# Nanobody variants against the hydrogenase maturation factor HypC

The nanobody covers a patch of bacterial HypC made up of a short helical turn, the neighboring strands and the loops around them. The patch includes acidic side chains, exposed backbone and a nonpolar cluster of cysteine, phenylalanine and methionine.

Target sequence: MCLGIPGRIVKIDDFENEVATVDVCGIRRQINITCIVDPDHPVAACVGDWVLVHVGFAMSRIDEAQAQKTLKILTELGEAQAEMKTIFESTGQALA

Starting nanobody: QVQLVESGGGLVQPGGSLRLSCVASGFTSPNIIILSYGWFRQAPGKEREGLSRILLFLGEKTSYSDSVKGRFTISRDNAKNTVYLQMNSLKPEDTAVYYCARREVLRAGIGSSLYWGQGTQVTVSS

Numbering is sequential along each chain and follows no antibody scheme. In the starting design, CDR1 and CDR2 lie against target Thr34, Cys35, Phe57 and Met59, while CDR2 and the adjacent framework reach target Asp38 and Asp40. CDR3 meets the target from Glu16 to Val19 and from Gln30 to Thr34.

All structures and effects on binding are computed, and none has been tested by experiment. Each variant is made from the best design so far, called the current lead, and compared with it.

Variant 1. It would seem that K61R leaves predicted affinity for the target much higher. Lys61, in CDR2, has no steady contact, whereas arginine forms a salt bridge with target Asp38 and a hydrogen bond to the backbone of target Cys35. Its broad guanidinium group probably spans the two partners better than lysine's single amine. Binder Arg53 also gains a bond to that backbone, and binder Asp66 loses one to target Asp40. K61R is carried forward.

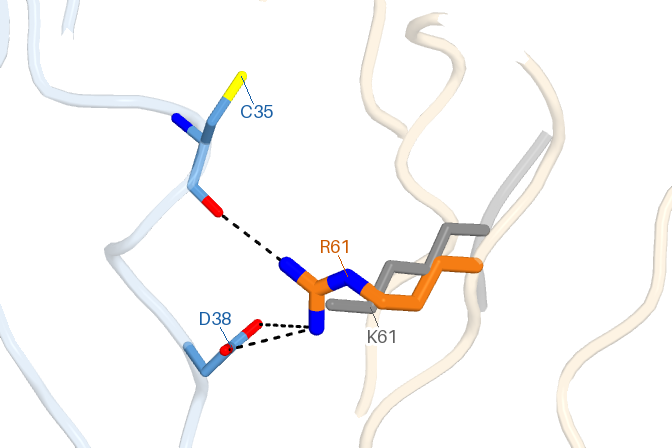
K61R with target Cys35 and Asp38, showing the old side chain in gray, the new one in orange and target residues in blue. These views use one predicted model apiece and draw its polar contacts as dashes; only those that persist from model to model count as bonds in the text.

Variant 2. R103G with G111N, both in CDR3, is predicted to impair binding severely. The model finds no reliable placement for this nanobody. In the current lead, Arg103 pairs with target Glu18, rests against target Thr34 and bonds to the backbone of target Glu16, while Gly111 only grazes the surface. Removing the arginine is a plausible cause, though neither change is tested alone.

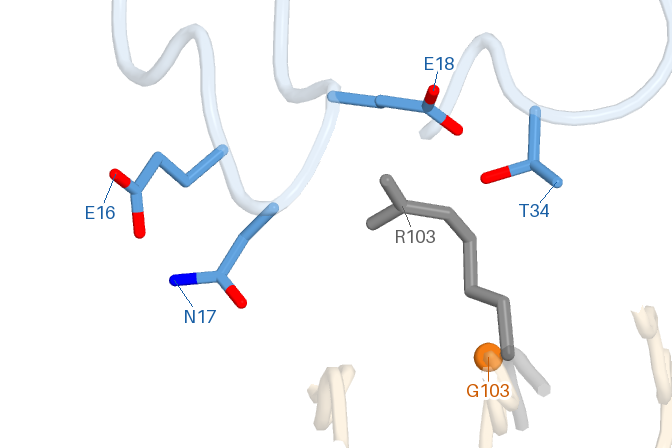
R103G with target Glu16, Asn17, Glu18 and Thr34.

Variant 3. L58G with G111S vs. the current lead: stronger predicted binding. In CDR3, the serine adds a hydroxyl group and a hydrogen bond to target Asn17. In CDR2, position 58 only brushes target Met59 as either leucine or glycine. Binder Ile110 loses its packing against target Val19. The new bond may help, but the gain belongs to the pair, and both changes are kept.

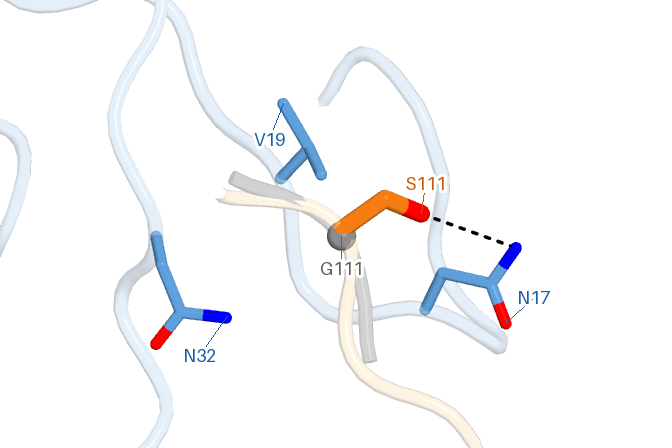
G111S with target Asn17, Val19 and Asn32.

Variant 4. L55V with R103L appears to leave modeled affinity much lower. In CDR2, Val55 still sits against target Cys35. Leu103 touches target Asn17 and Glu18 but cannot supply arginine's salt bridge or hydrogen bond, which probably matters at this acidic edge. CDR1 contacts also shift from binder Leu35 to Ile33 and Ile34, and binder Arg53 loses its bond to target Thr34.

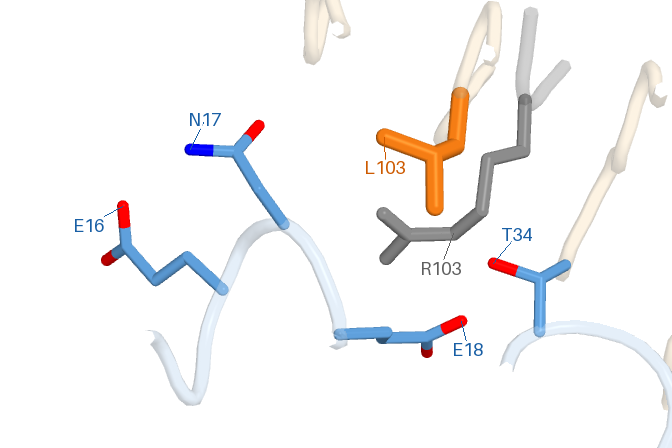
R103L beside target Glu16, Asn17, Glu18 and Thr34.

Variant 5. S111M is a probable wash for predicted binding. Methionine gives up the hydrogen bond to target Asn17 and instead lies against that residue and target Val19. Packing may compensate for the lost bond, so the serine hydroxyl does not look essential. The current lead retains Ser111.

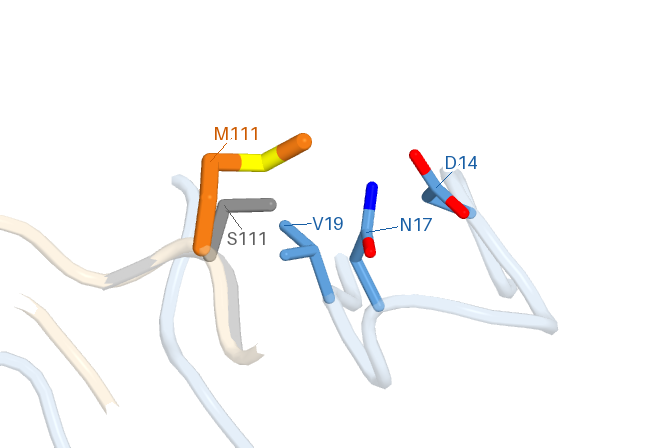
S111M with target Asp14, Asn17 and Val19.

Variant 6. S36Q vs. the current lead: weaker computed binding. This CDR1 position barely reaches the target with either side chain, but its neighbors rearrange. Binder Leu35 leaves target Thr34 and Phe57, while binder Ile33 and Ile34 come into contact. The salt bridge from binder Lys69 to target Asp40 also goes. The longer glutamine may act indirectly, by changing how the loop sits.

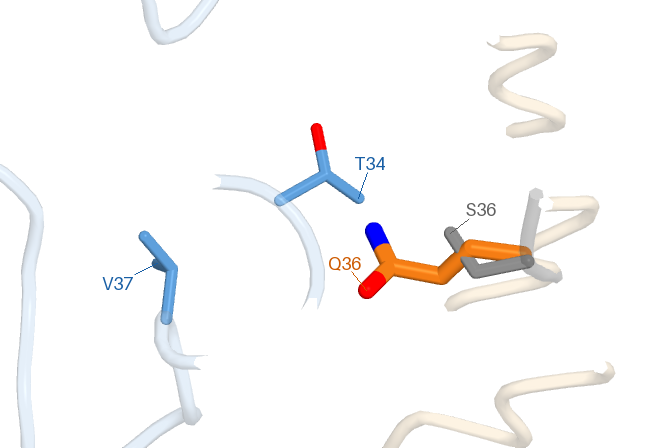
S36Q with target Thr34 and Val37.

Variant 7. It would seem that A108G with G109Y, in CDR3, leaves predicted affinity higher. Position 108 has no steady contact before or after, and position 109 only skims target Phe57 in both forms. Binder Lys69 loses its salt bridge to target Asp40. These contacts do not explain the gain. Both changes join the current lead.

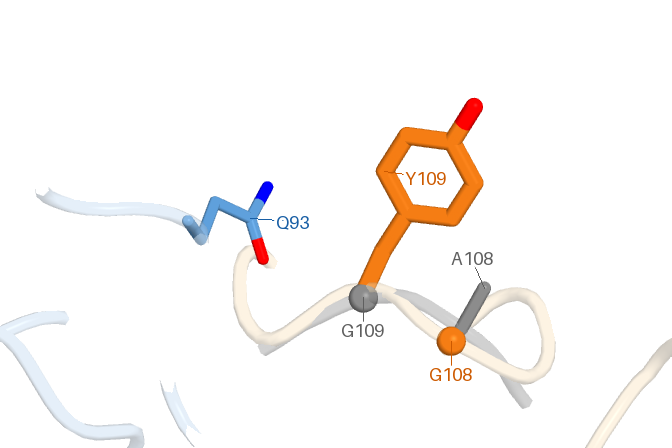
G109Y and A108G with target Gln93.

Variant 8. R53G with G58L, in CDR2, points to a large impairment in modeled binding. Arg53 bonds to the backbone of target Thr34, Cys35 and Val37 and pairs with target Asp38, and glycine does none of this. Binder Arg61 and Ser63 also lose their bonds to that aspartate, suggesting that Arg53 organizes a wider polar network. Leu58 takes over from binder Phe57 against target Met59, and binder Tyr109 reaches target Ala94, apparently without making up the loss.

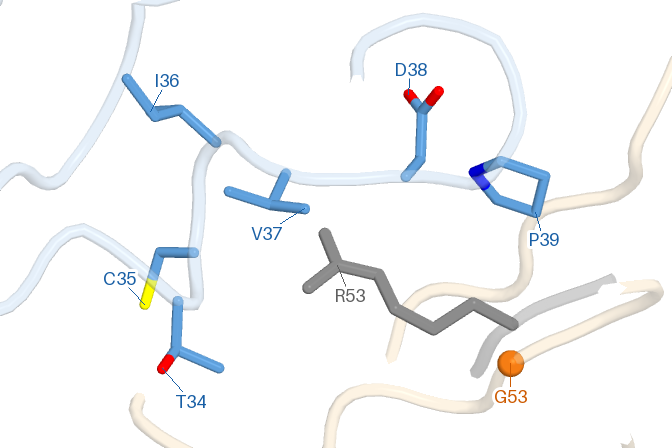
R53G with the target stretch from Thr34 to Pro39.

Variant 9. R61T with G108D vs. the current lead: much weaker predicted binding. No dependable bound arrangement emerges, so the new contacts are unknown. Threonine is uncharged and probably too short to replace Arg61 at target Cys35 and Asp38. The aspartate brings negative charge toward an acidic target and may add to the cost.

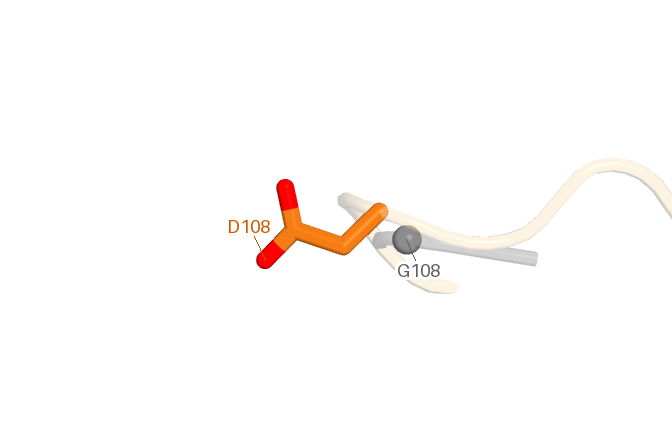
G108D, with no target residue near enough to be drawn.

Variant 10. I110V with S112E, in CDR3, seems to leave computed affinity far lower. The variant cannot be placed with confidence. In the current lead, Ile110 nestles against target Gln30, Ile31 and Gly56, and Ser112 bonds to the backbone of target Asn17. Valine offers less packing surface, and glutamate could be repelled by target Glu18, so either may contribute.

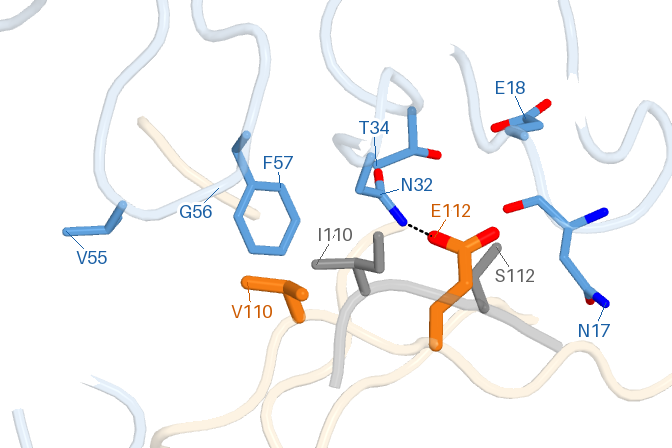
I110V and S112E with target residues including Asn17, Glu18, Asn32 and Gly56.

Variant 11. R61L with S111A is a probable impairment to predicted binding. Leu61 makes no lasting contact where arginine engages target Cys35 and Asp38, and binder Ser63 stops packing against that aspartate. Ala111 touches target Asn17 without bonding to it. Since methionine at 111 loses the same bond at no evident cost, R61L is the likelier cause.

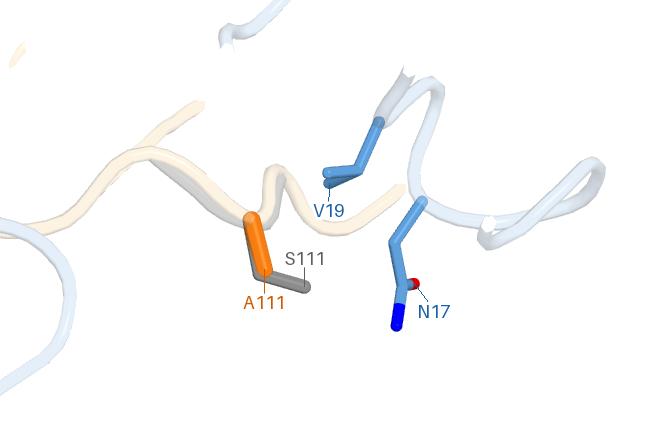
S111A with target Asn17 and Val19.

Variant 12. L35Y with I110Y vs. the current lead: weaker modeled binding. Tyr35 loses leucine's packing against target Thr34 and Phe57, and binder Ile33 and Ile34 move in. Tyr110 keeps isoleucine's contacts and adds target Thr91 and Ala94, though binder Ser111 loses its bond to target Asn17. The bulkier ring may fit poorly in CDR1, but the two effects cannot be separated.

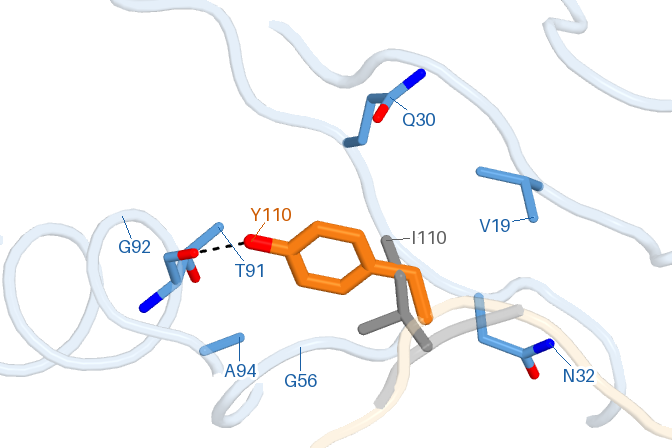
I110Y with target residues including Gln30, Asn32, Gly56, Thr91 and Ala94.

Variant 13. It would seem that F57L with R61Y, in CDR2, leaves predicted affinity much lower. The smaller leucine still meets target Cys35 and Phe57 but no longer reaches target Met59. Tyr61 holds neither of arginine's interactions, and binder Arg53 loses its bond to the backbone of target Cys35. The nonpolar and polar losses may add up.

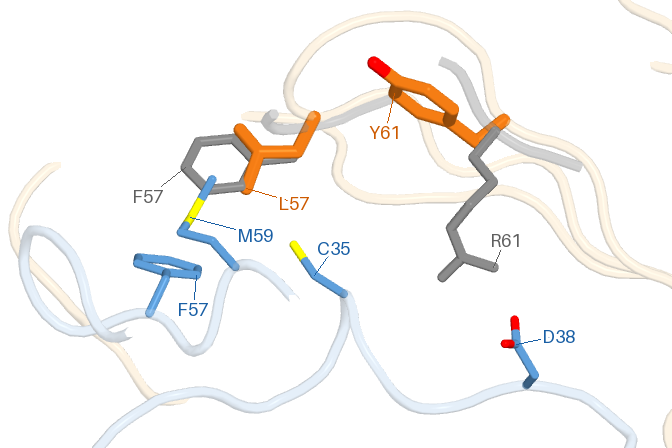
F57L and R61Y with target Cys35, Asp38, Phe57 and Met59.

Variant 14. L55Y with F57I is expected to impair binding heavily. Tyr55 stays against target Cys35 and adds hydrogen bonds to target Val37 and Asp38. Binder Arg53, however, switches its salt bridge from target Asp38 to Glu18 and lets go of the backbone at target Thr34 and Cys35, perhaps displaced by the tyrosine. Ile57 merely grazes target Cys35, where phenylalanine covers the whole nonpolar cluster.

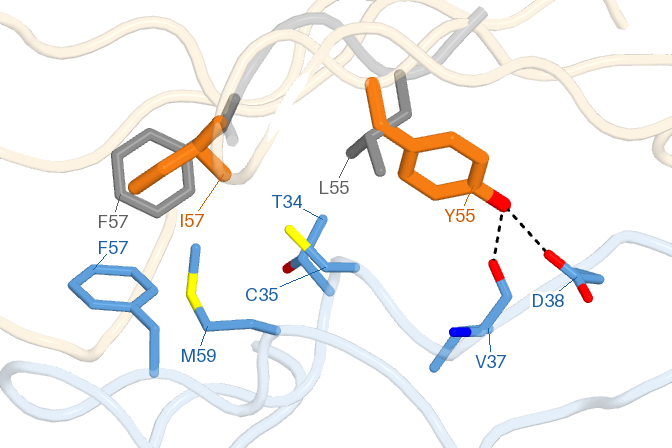
L55Y and F57I with target residues including Cys35, Val37, Asp38, Phe57 and Met59.

Variant 15. L55E with I110R vs. the current lead: far weaker computed binding. The modeled complex is too uncertain to give contacts. Both changes put a charge where an aliphatic side chain lies against the target, Leu55 on target Cys35 and Ile110 on target Gln30, Ile31 and Gly56. The cost of taking those charges out of water is a possible reason.

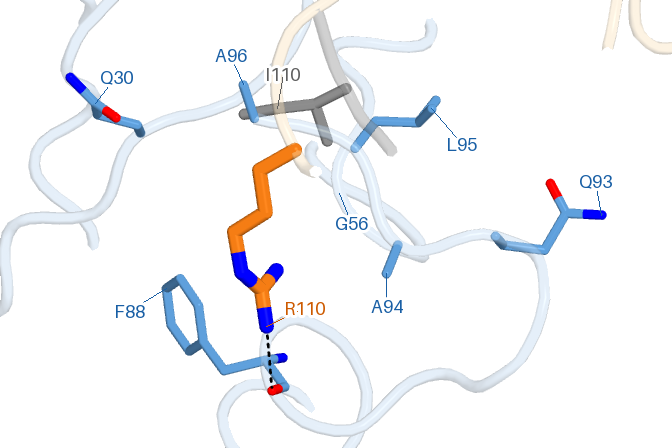
I110R with target residues including Gln30, Gly56, Phe88 and Ala94.

Variant 16. R61K with G108A appears to leave predicted affinity lower. Both restore starting residues. Position 108 still has no steady partner, while Lys61 loses the links to target Cys35 and Asp38. Together with variant 1, this suggests that positive charge alone is insufficient at position 61.

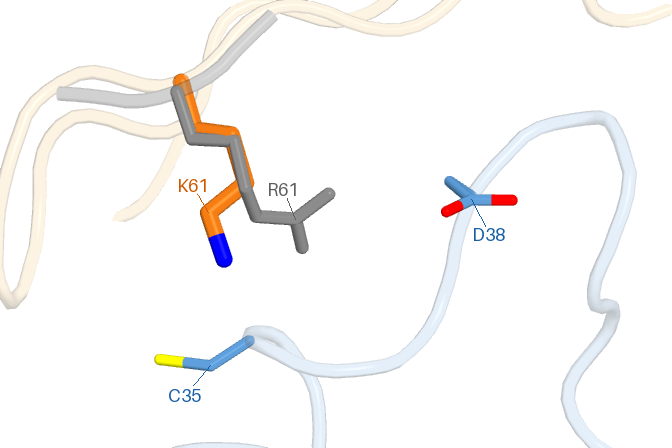
R61K with target Cys35 and Asp38.

Variant 17. R61W is a probable impairment to modeled binding. Tryptophan settles on no target residue, and the bonds to target Cys35 and Asp38 disappear. This change stands alone, so it suggests that bulk and a single hydrogen-bond donor cannot substitute for the guanidinium group.

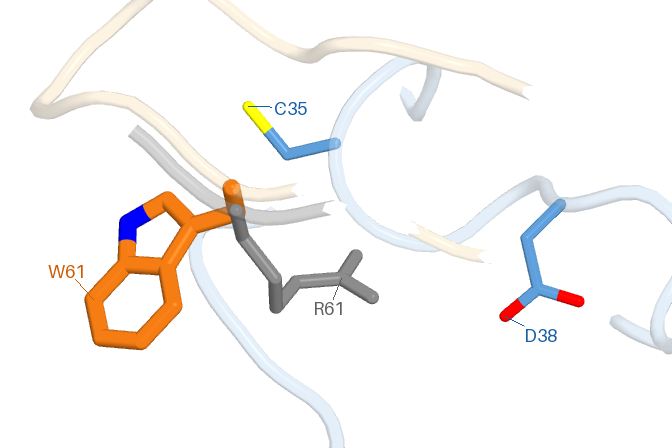
R61W with target Cys35 and Asp38.

Variant 18. Y109R with I110D vs. the current lead: much weaker predicted binding. Arg109 finds no steady partner, where tyrosine skims target Phe57. Asp110 keeps its backbone hydrogen bond to target Asn32 but loses the packing against target Gln30, Ile31 and Gly56. A short, charged side chain probably suits that site poorly, although Y109R may share the cost.

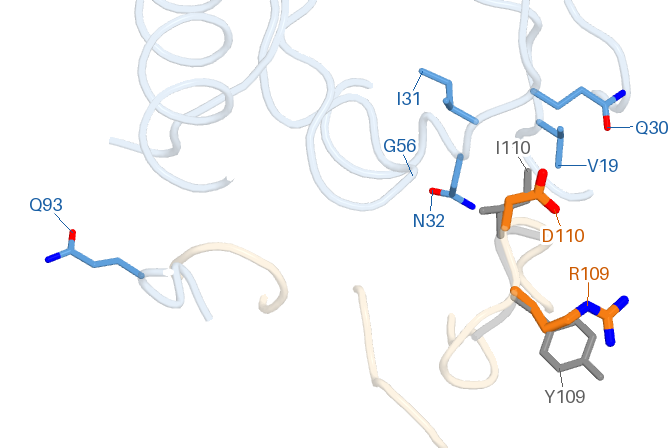
I110D and Y109R with target residues including Gln30, Ile31, Asn32 and Gly56.

Variant 19. It would seem that Y109H leaves predicted affinity about where it was. Histidine, like tyrosine, only brushes target Phe57, and binder Lys69 regains its salt bridge to target Asp40. Either ring appears acceptable here, and the current lead keeps Tyr109.

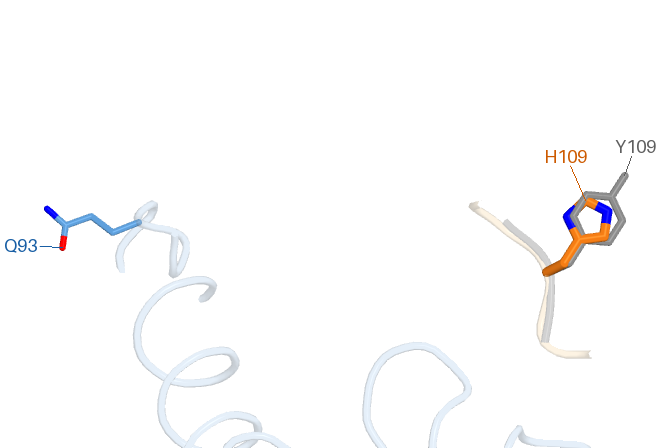
Y109H with target Gln93.

The best design overall is variant 7, which carries L58G, K61R, A108G, G109Y and G111S. Its predicted binding is far better than that of the starting design, and its interface is modeled with confidence.

Final nanobody: QVQLVESGGGLVQPGGSLRLSCVASGFTSPNIIILSYGWFRQAPGKEREGLSRILLFGGERTSYSDSVKGRFTISRDNAKNTVYLQMNSLKPEDTAVYYCARREVLRGYISSSLYWGQGTQVTVSS

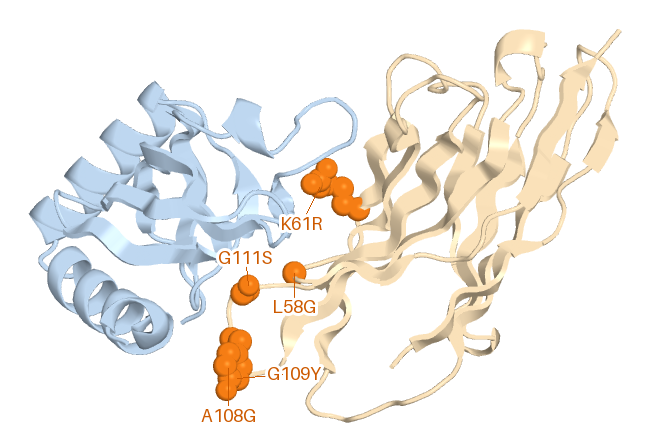
The final complex, with the target in pale blue, the binder in pale orange and the side chains that differ from the start as orange spheres.

Against HypC, the predictions favor arginines that pair with an acidic side chain while bonding to nearby backbone. Binder Arg53 and Arg61 do this at target Asp38, supported by binder Ser63, and binder Arg103 does it at target Glu18. The case is clearest at position 61, since the other two arginines are only replaced alongside a second change. The salt bridge to target Asp40 comes and goes without tracking the outcome.

The predictions also favor nonpolar packing by the binder: Leu35 against target Thr34 and Phe57, Leu55 against target Cys35, Phe57 across the nonpolar cluster, and Ile110 against target Gln30, Ile31 and Gly56. Binder Ser112 supplies a small polar side chain at the backbone of target Asn17. There is more latitude at binder position 111, which accepts serine or methionine, and at 109, which accepts tyrosine or histidine.

The models disfavor variants that replace the three arginines, put charges at binder positions 55, 110 or 112, shrink binder Phe57, or add bulk at binder positions 35, 36 or 55, though much of that evidence comes from paired changes. Extra contacts appear to offer little when they displace binder Arg53 or Leu35.